Designing a nanobody against LCL3

The target is LCL3 from Enterospora canceri, possibly just one domain of the protein. The site is a mostly helical surface, with exposed hydrophobic side chains, several charged ones and an adjoining loop. The binder is a nanobody of 112 residues. All structures and binding effects here are predictions, and nothing has been measured.

Target sequence: MFMSSIGLVTKVIDGDTIRVKFYKDQTNLKGLTDEIKIRFAGMDTPELNETNGKEPERWAYDAKNFVEKIIGNTNVKVEFLGIDRFNRDIGIIHLINGTDLNQLLIEGGYAKIYKGNNQQYGRKLAEYQEAENRARMKRLRLWQ

Starting nanobody: EVQLVESGGGLVQAGGSLRLSCVASGISIRNSFLAWYRQPPGNERDWVATIYGDTIFYADSVKGRFTVSRDNAKNTLYLQMNSLEPEDTATYYCWDIDNQIWGQGTLVTVSS

The two are predicted to dock like this:
């Protein structure tokens, strides 16, 4: 069983990482926690390279902008899947309307499935694999 | 200019079926991030379904009864509604998420 909580997205860092303040009162959506950094489960987006002097990877800003447009400064439901060895919270980002943002990023070719820890997919591995296959066959973005 | 025009609403008996259409102009349905919403009388707008590429999500209340599809040649998004219930009575809207454009809506009334 995976825990889920509704929170307010306060910053989109890049295509697979956001900062969220969660509501202490989940019923009335009141009271915000400190910011928590959430890494998107099961996928990788291109690197922005902001701190190493290199140019952004192709599609890096496109992925960030896609996420910003959809969830920037909005409420989301985070399905927590665990913490990685760098103490980052890993989650699936659900829009309040029920749409799985992680799956959209894969479908659009903004992200590739991460091949590391199977628990990072929750119950979504088959759906993510199908979305990735479609993006690859259509030669979208990362698959050109 | 992006425009969305819904049609296909009407009066239907419970258990019946309807297919709604959303004809788009100014965008290509194939590449669009689109949704169906509905607004029951006197209530707020509820999400029904989202489509992006070939990925589709449905609200729990309509899963197994409603199907989204599209016809790229006609630039049209469809909502096939089966096993209709009185609770499905609403004005149905299509929504272009990228451009934040709503259609004008089409009324569906399901009688018991």

Numbering runs sequentially along each chain and follows no antibody scheme. Every change is made in the binder, and each trial is compared with the template, meaning the best design so far.

Trial 1. Two CDR2 residues change: Y to H at position 52 and G to P at position 53. Y52 lies against target F66, L104, E107 and G108, while G53 grazes target E107 and K138. By the score the pair is far inferior, and the model finds no reliable binding mode. Histidine may be too polar for this patch, or proline may distort the loop.

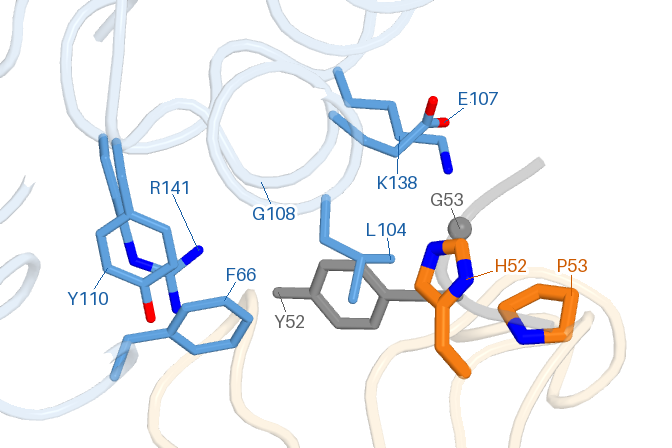
Y to H at position 52 and G to P at position 53 near target F66, L104 and E107, with old side chains gray, new ones orange and target residues blue. Throughout, dashed lines are the polar contacts of just the one model drawn; the discussion ignores those that don't recur across predictions.

Trial 2. The change is T to S at position 55 in CDR2, where threonine packs against target Q103 and E107 and hydrogen-bonds to E107 and R134. It is predicted to be helpful and joins the template. Serine keeps those contacts and adds a hydrogen bond to Q103, perhaps because its hydroxyl settles more freely without the methyl group.

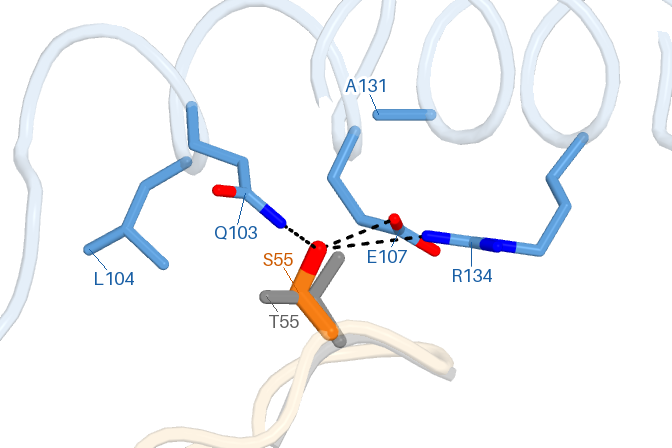
T to S at position 55, with target Q103, E107 and R134.

Trial 3. F to L at position 33 in CDR1 comes with Y to F at position 52. F33 rests on target I70 and L104, and Y52 on target F66, L104, E107 and G108. This variant is much more likely to bind, by the model, and both changes carry forward. The contact partners stay the same. Leucine may fit better, or dropping the tyrosine hydroxyl may spare the cost of burying it, but neither change is tested alone.

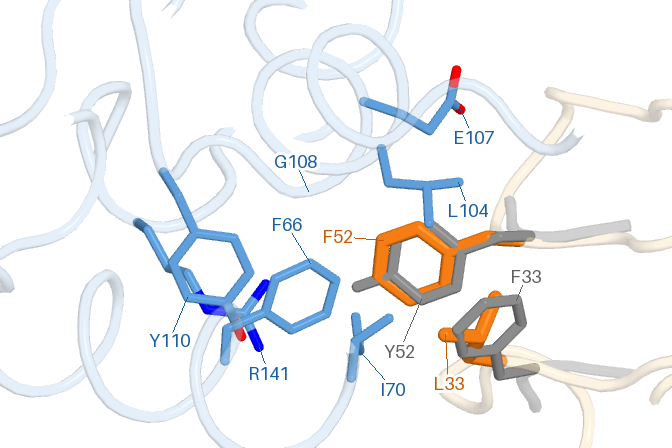
F to L at position 33 and Y to F at position 52, with target F66, I70 and L104.

Trial 4. Next come L to R at position 33 and D to T at position 54. L33 covers target I70 and L104. D54, in CDR2, forms a salt bridge with target K138, packs against R134 and makes a backbone hydrogen bond to E107, despite their like charges. The pair is expected to hurt badly, and no dependable complex emerges. A charge on the hydrophobic patch and a lost salt bridge are both plausible causes.

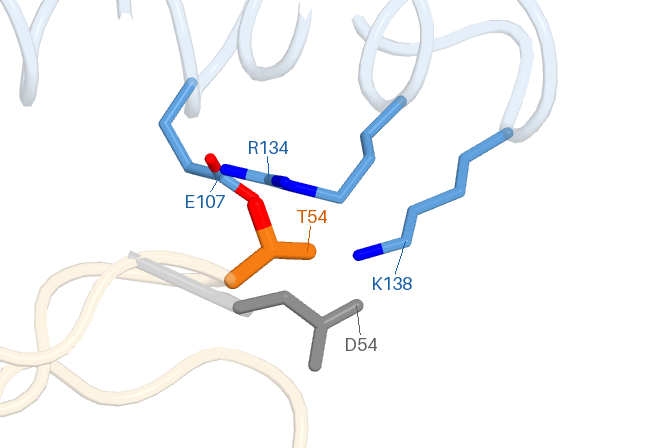
D to T at position 54, overlaid on the template's pose, with target E107, R134 and K138.

Trial 5. The only change is L to M at position 33, again over target I70 and L104. The result is inferior by the score. Methionine keeps both partners and also reaches target F66, so the contacts do not explain the drop. Its more flexible chain may cost more to hold in place.

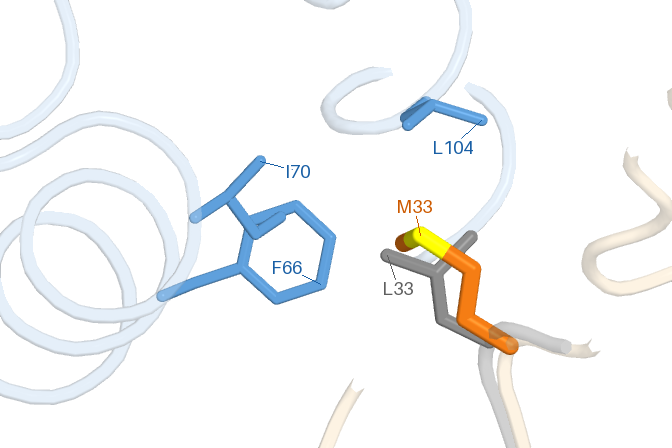
L to M at position 33, with target F66, I70 and L104.

Trial 6. G to P at position 53 is now tried alone, replacing a glycine that only brushes target E107 and K138. It is predicted to be very harmful, and the model cannot place the binder with confidence. Proline probably restricts a backbone that must position binder F52 and D54. This change could account for trial 1 without any harm from the histidine.

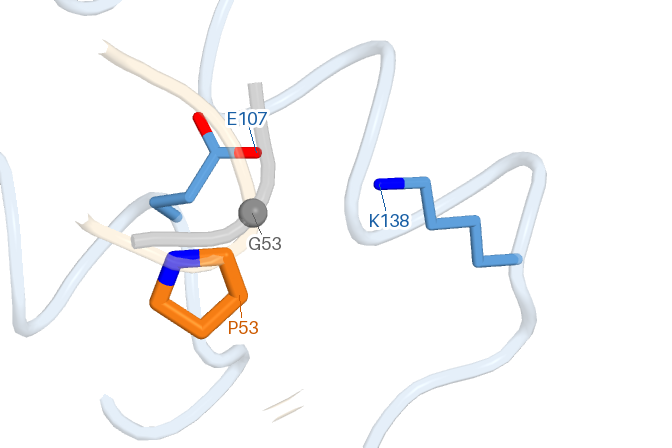
G to P at position 53, overlaid on the template's pose, with target E107 and K138.

Trial 7. This trial combines F to R at position 52 with F to Q at position 57, also in CDR2. F52 sits on the patch around target F66 and L104, and F57 spans target T99, D100, Q103 and L104. By the model, binding becomes far less likely, with no trustworthy pose. Losing both rings presumably strips away much of the nonpolar packing.

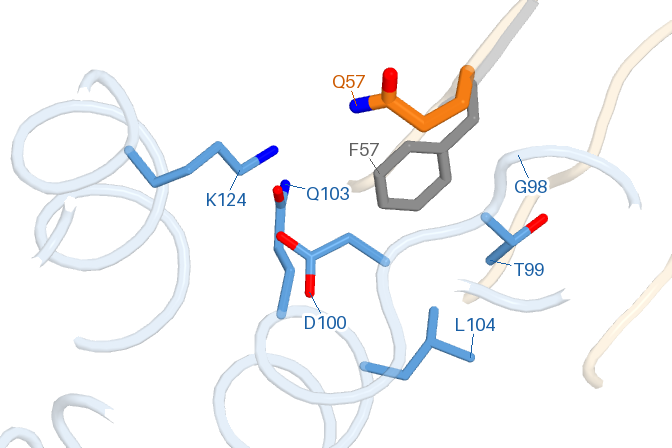
F to Q at position 57, overlaid on the template's pose, with target T99, D100, Q103 and L104.

Trial 8. L to E at position 33 replaces the leucine on target I70 and L104. The variant is far inferior by the score, and its placement is uncertain. Those hydrocarbon side chains offer a carboxylate nothing in exchange for the water it would shed, which likely explains the loss.

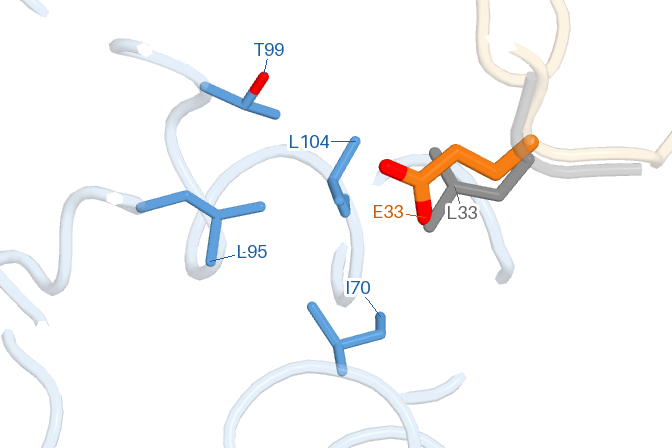
L to E at position 33, overlaid on the template's pose, with target I70 and L104.

Trial 9. The changes are G to R at position 53 and F to R at position 57. G53 skims target E107 and K138, and F57 lies across target T99, D100, Q103 and L104. Together they are expected to hurt greatly, leaving no credible complex. Acidic target residues are nearby, but any attraction to them apparently fails to offset the lost ring or added bulk.

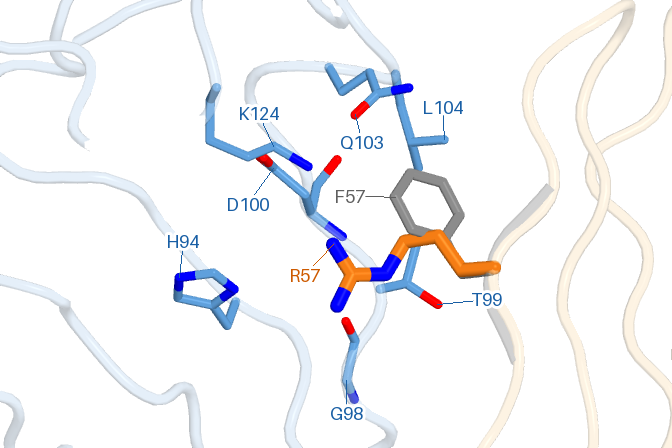
F to R at position 57, overlaid on the template's pose, with target T99, D100 and L104.

Trial 10. G to D at position 53 accompanies S to Q at position 55. The glycine sits at the edge of target E107 and K138, and the serine hydrogen-bonds to target Q103, E107 and R134. The combination is predicted to be very harmful, and the model settles on no clear arrangement. Aspartate may repel E107, or glutamine may be too long for the serine's niche.

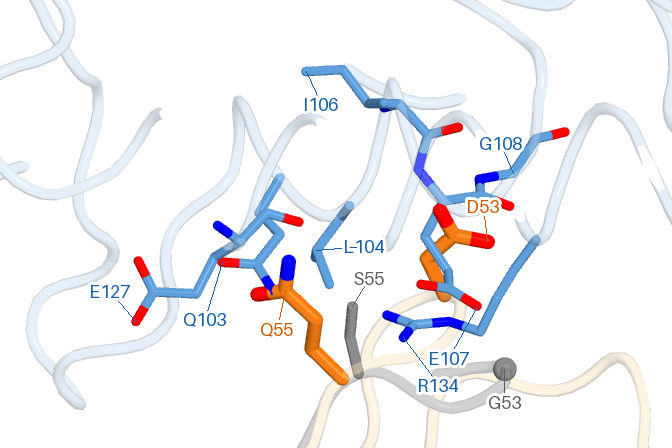
G to D at position 53 and S to Q at position 55, overlaid on the template's pose, with target Q103, E107 and R134.

Trial 11. In CDR3, I to L at position 97 is paired with D to E at position 98. Binder I97 just reaches target I70. Binder D98, which began with a salt bridge to target K69, only grazes it in the current template. The pair is superior by the score and is kept. L97 now brushes target L95, and E98 packs against target F66. Glutamate's extra reach may help, though the two effects cannot be separated.

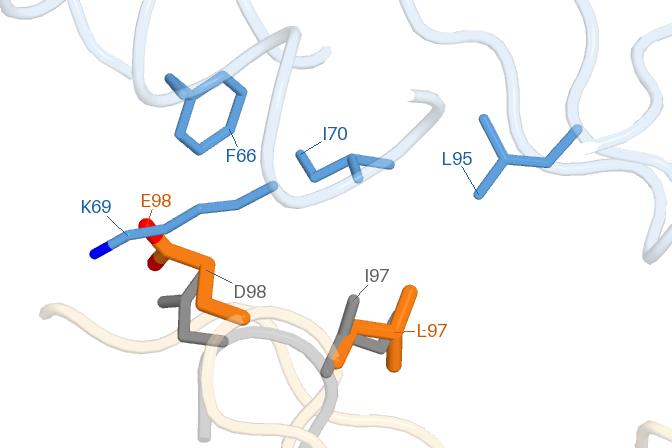
I to L at position 97 and D to E at position 98, with target F66, K69, I70 and L95.

Trial 12. S to H at position 55 replaces the hydroxyl among target Q103, E107 and R134. This design is much less likely to bind, by the model. The nanobody adopts a different pose, in which H55 has no lasting contact with the target. The ring is probably too large for the original niche.

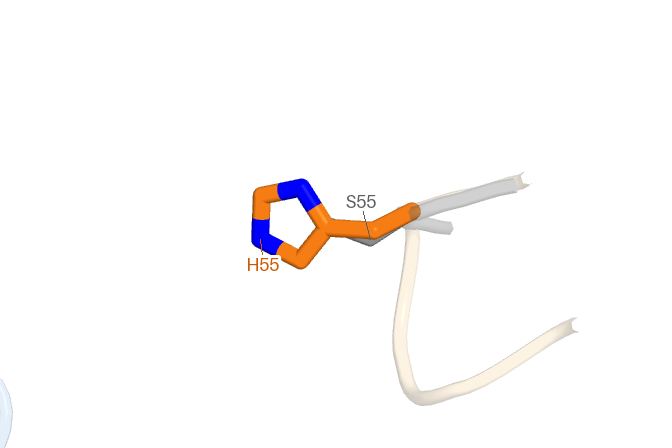
S to H at position 55, with the old binder overlaid on the new pose and no target residue close enough to draw.

Trial 13. L to M at position 33 returns, with T to Q at position 50 in CDR2. L33 contacts target I70 and L104, while T50 packs against and hydrogen-bonds to target T99. By the score the variant is far inferior, and it lacks a convincing pose. Methionine alone cost less in trial 5, which suggests that glutamine adds harm, perhaps by overshooting T99.

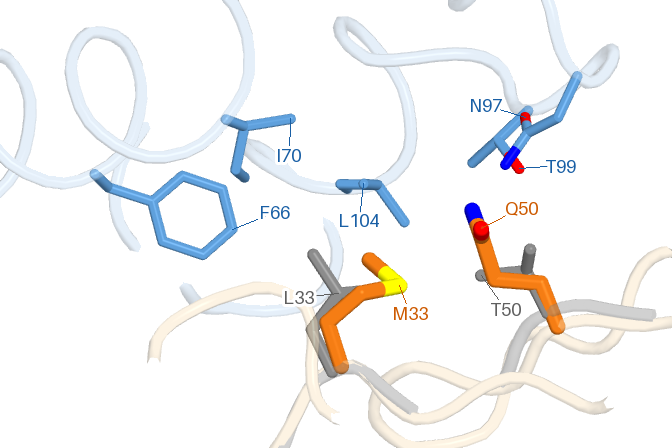
L to M at position 33 and T to Q at position 50, overlaid on the template's pose, with target I70, T99 and L104.

Trial 14. Here the changes are F to A at position 52 and F to H at position 57. Both rings touch target L104, with F52 extending to F66 and F57 to T99 and D100. A large harmful effect is predicted, and no reliable complex forms in the model. Alanine likely leaves a gap, and histidine offers a smaller, more polar ring.

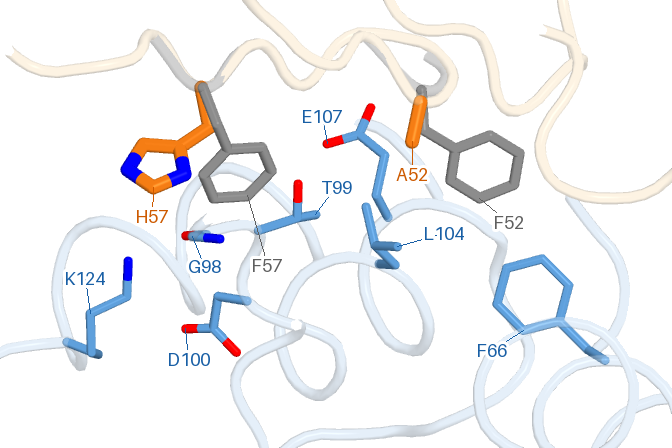
F to A at position 52 and F to H at position 57, overlaid on the template's pose, with target F66, T99 and L104.

Trial 15. S to E at position 55 again replaces the serine bonded to target Q103, E107 and R134. The change is expected to hurt severely. Glutamate keeps a hydrogen bond to Q103 and gains a salt bridge with R134, but it loses the hydrogen bonds to E107 and puts a negative charge beside it. Those costs seem to outweigh the new bridge.

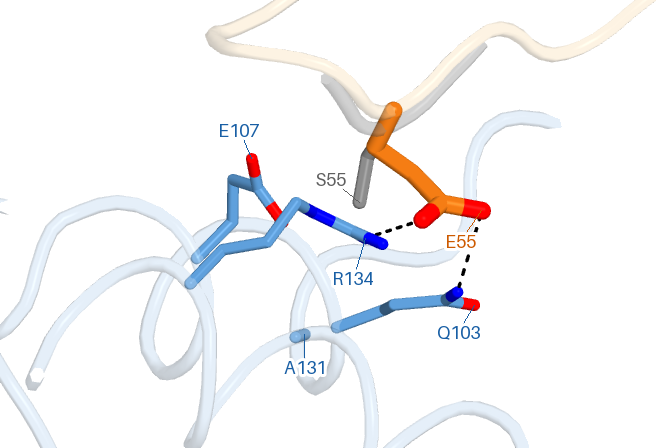
S to E at position 55, with target Q103, E107 and R134.

Trial 16. T to I at position 50 goes with G to Y at position 53. T50 hydrogen-bonds to target T99, and G53 lightly touches target E107 and K138. The pair is inferior by the score. I50 still packs against T99 but loses the hydrogen bond, while Y53 meets target E107, G108 and L140. Elsewhere, binder Y37 loses its hydrogen bond to target N97, binder W47 leaves target G98, and binder F52 leaves target E107. The tyrosine may find room by nudging the whole binder.

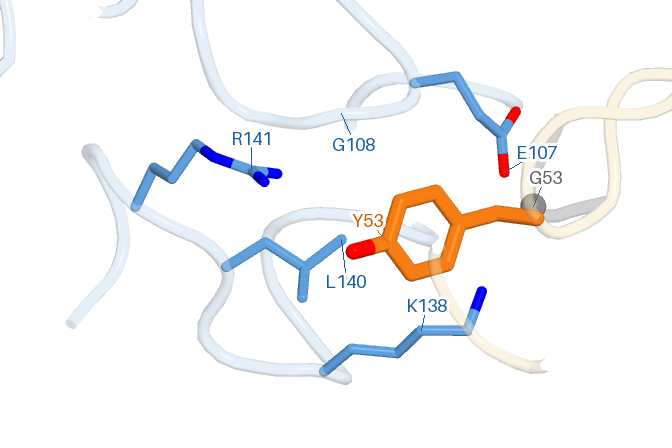
G to Y at position 53, with target E107, G108 and L140.

Trial 17. F to L at position 52 is combined with D to Y at position 54. F52 covers the patch around target F66 and L104, and D54 pairs with target K138. The model makes binding far less likely and gives no dependable pose. Leucine may cover too little surface, and tyrosine cannot supply the salt bridge.

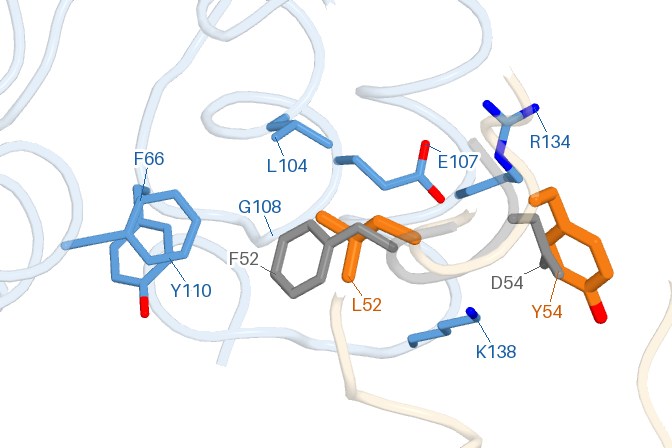
F to L at position 52 and D to Y at position 54, overlaid on the template's pose, with target F66, L104 and K138.

Trial 18. The changes are T to Y at position 50 and F to W at position 57. Both old residues rest on target T99, and F57 also touches target D100, Q103 and L104. The pair is predicted to be very harmful, with the binder's placement left unresolved. Two larger side chains may crowd the same stretch of target loop.

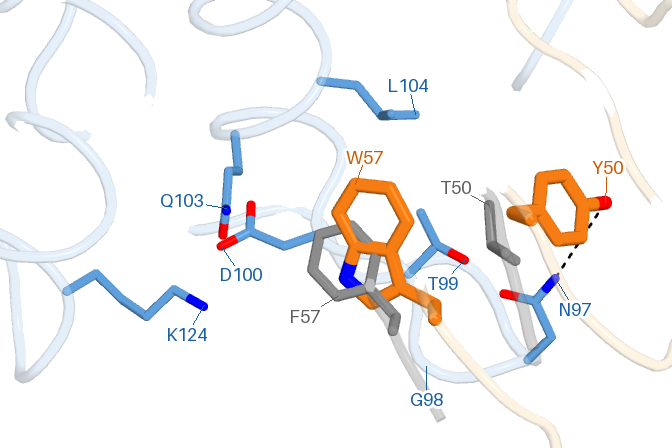
T to Y at position 50 and F to W at position 57, overlaid on the template's pose, with target T99, D100 and Q103.

The best design overall comes from trial 11 and carries L33, F52, S55, L97 and E98. It is far superior to the start by the score, and its interface is predicted with confidence.

Final nanobody: EVQLVESGGGLVQAGGSLRLSCVASGISIRNSLLAWYRQPPGNERDWVATIFGDSIFYADSVKGRFTVSRDNAKNTLYLQMNSLEPEDTATYYCWDLENQIWGQGTLVTVSS

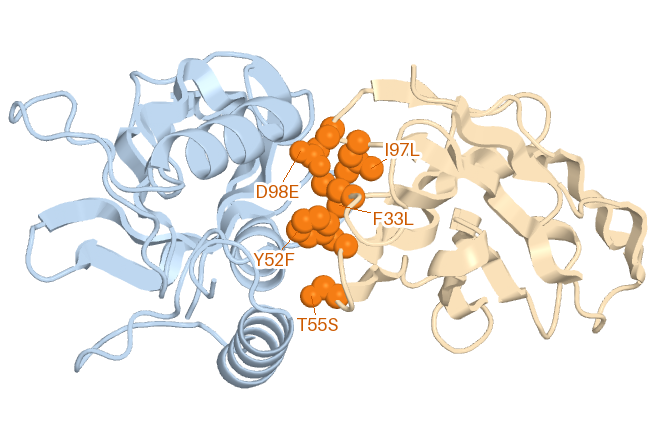
The whole final complex, with the target pale blue, the binder pale orange and side chains that differ from the start as orange spheres.

For this target, the predictions favor nonpolar cover over F66, I70 and L104, supplied by leucine at binder position 33 and phenylalanines at 52 and 57. They favor a small hydroxyl at binder position 55, where serine bonds to target Q103, E107 and R134. The best design also keeps glycine at 53, aspartate at 54 facing target K138, and threonine at 50 bonded to target T99. Its framework Y37 and W47 hold the target loop at N97 and G98, and its E98 reaches target F66. Evidence for positions 50, 52, 54, 57, 97 and 98 comes only from paired changes, so their individual preferences are less certain.

The predictions argue against charge or methionine at binder position 33, proline at 53, larger side chains at 55, and giving up the two phenylalanines. An added contact or salt bridge is not enough if it disturbs the existing fit.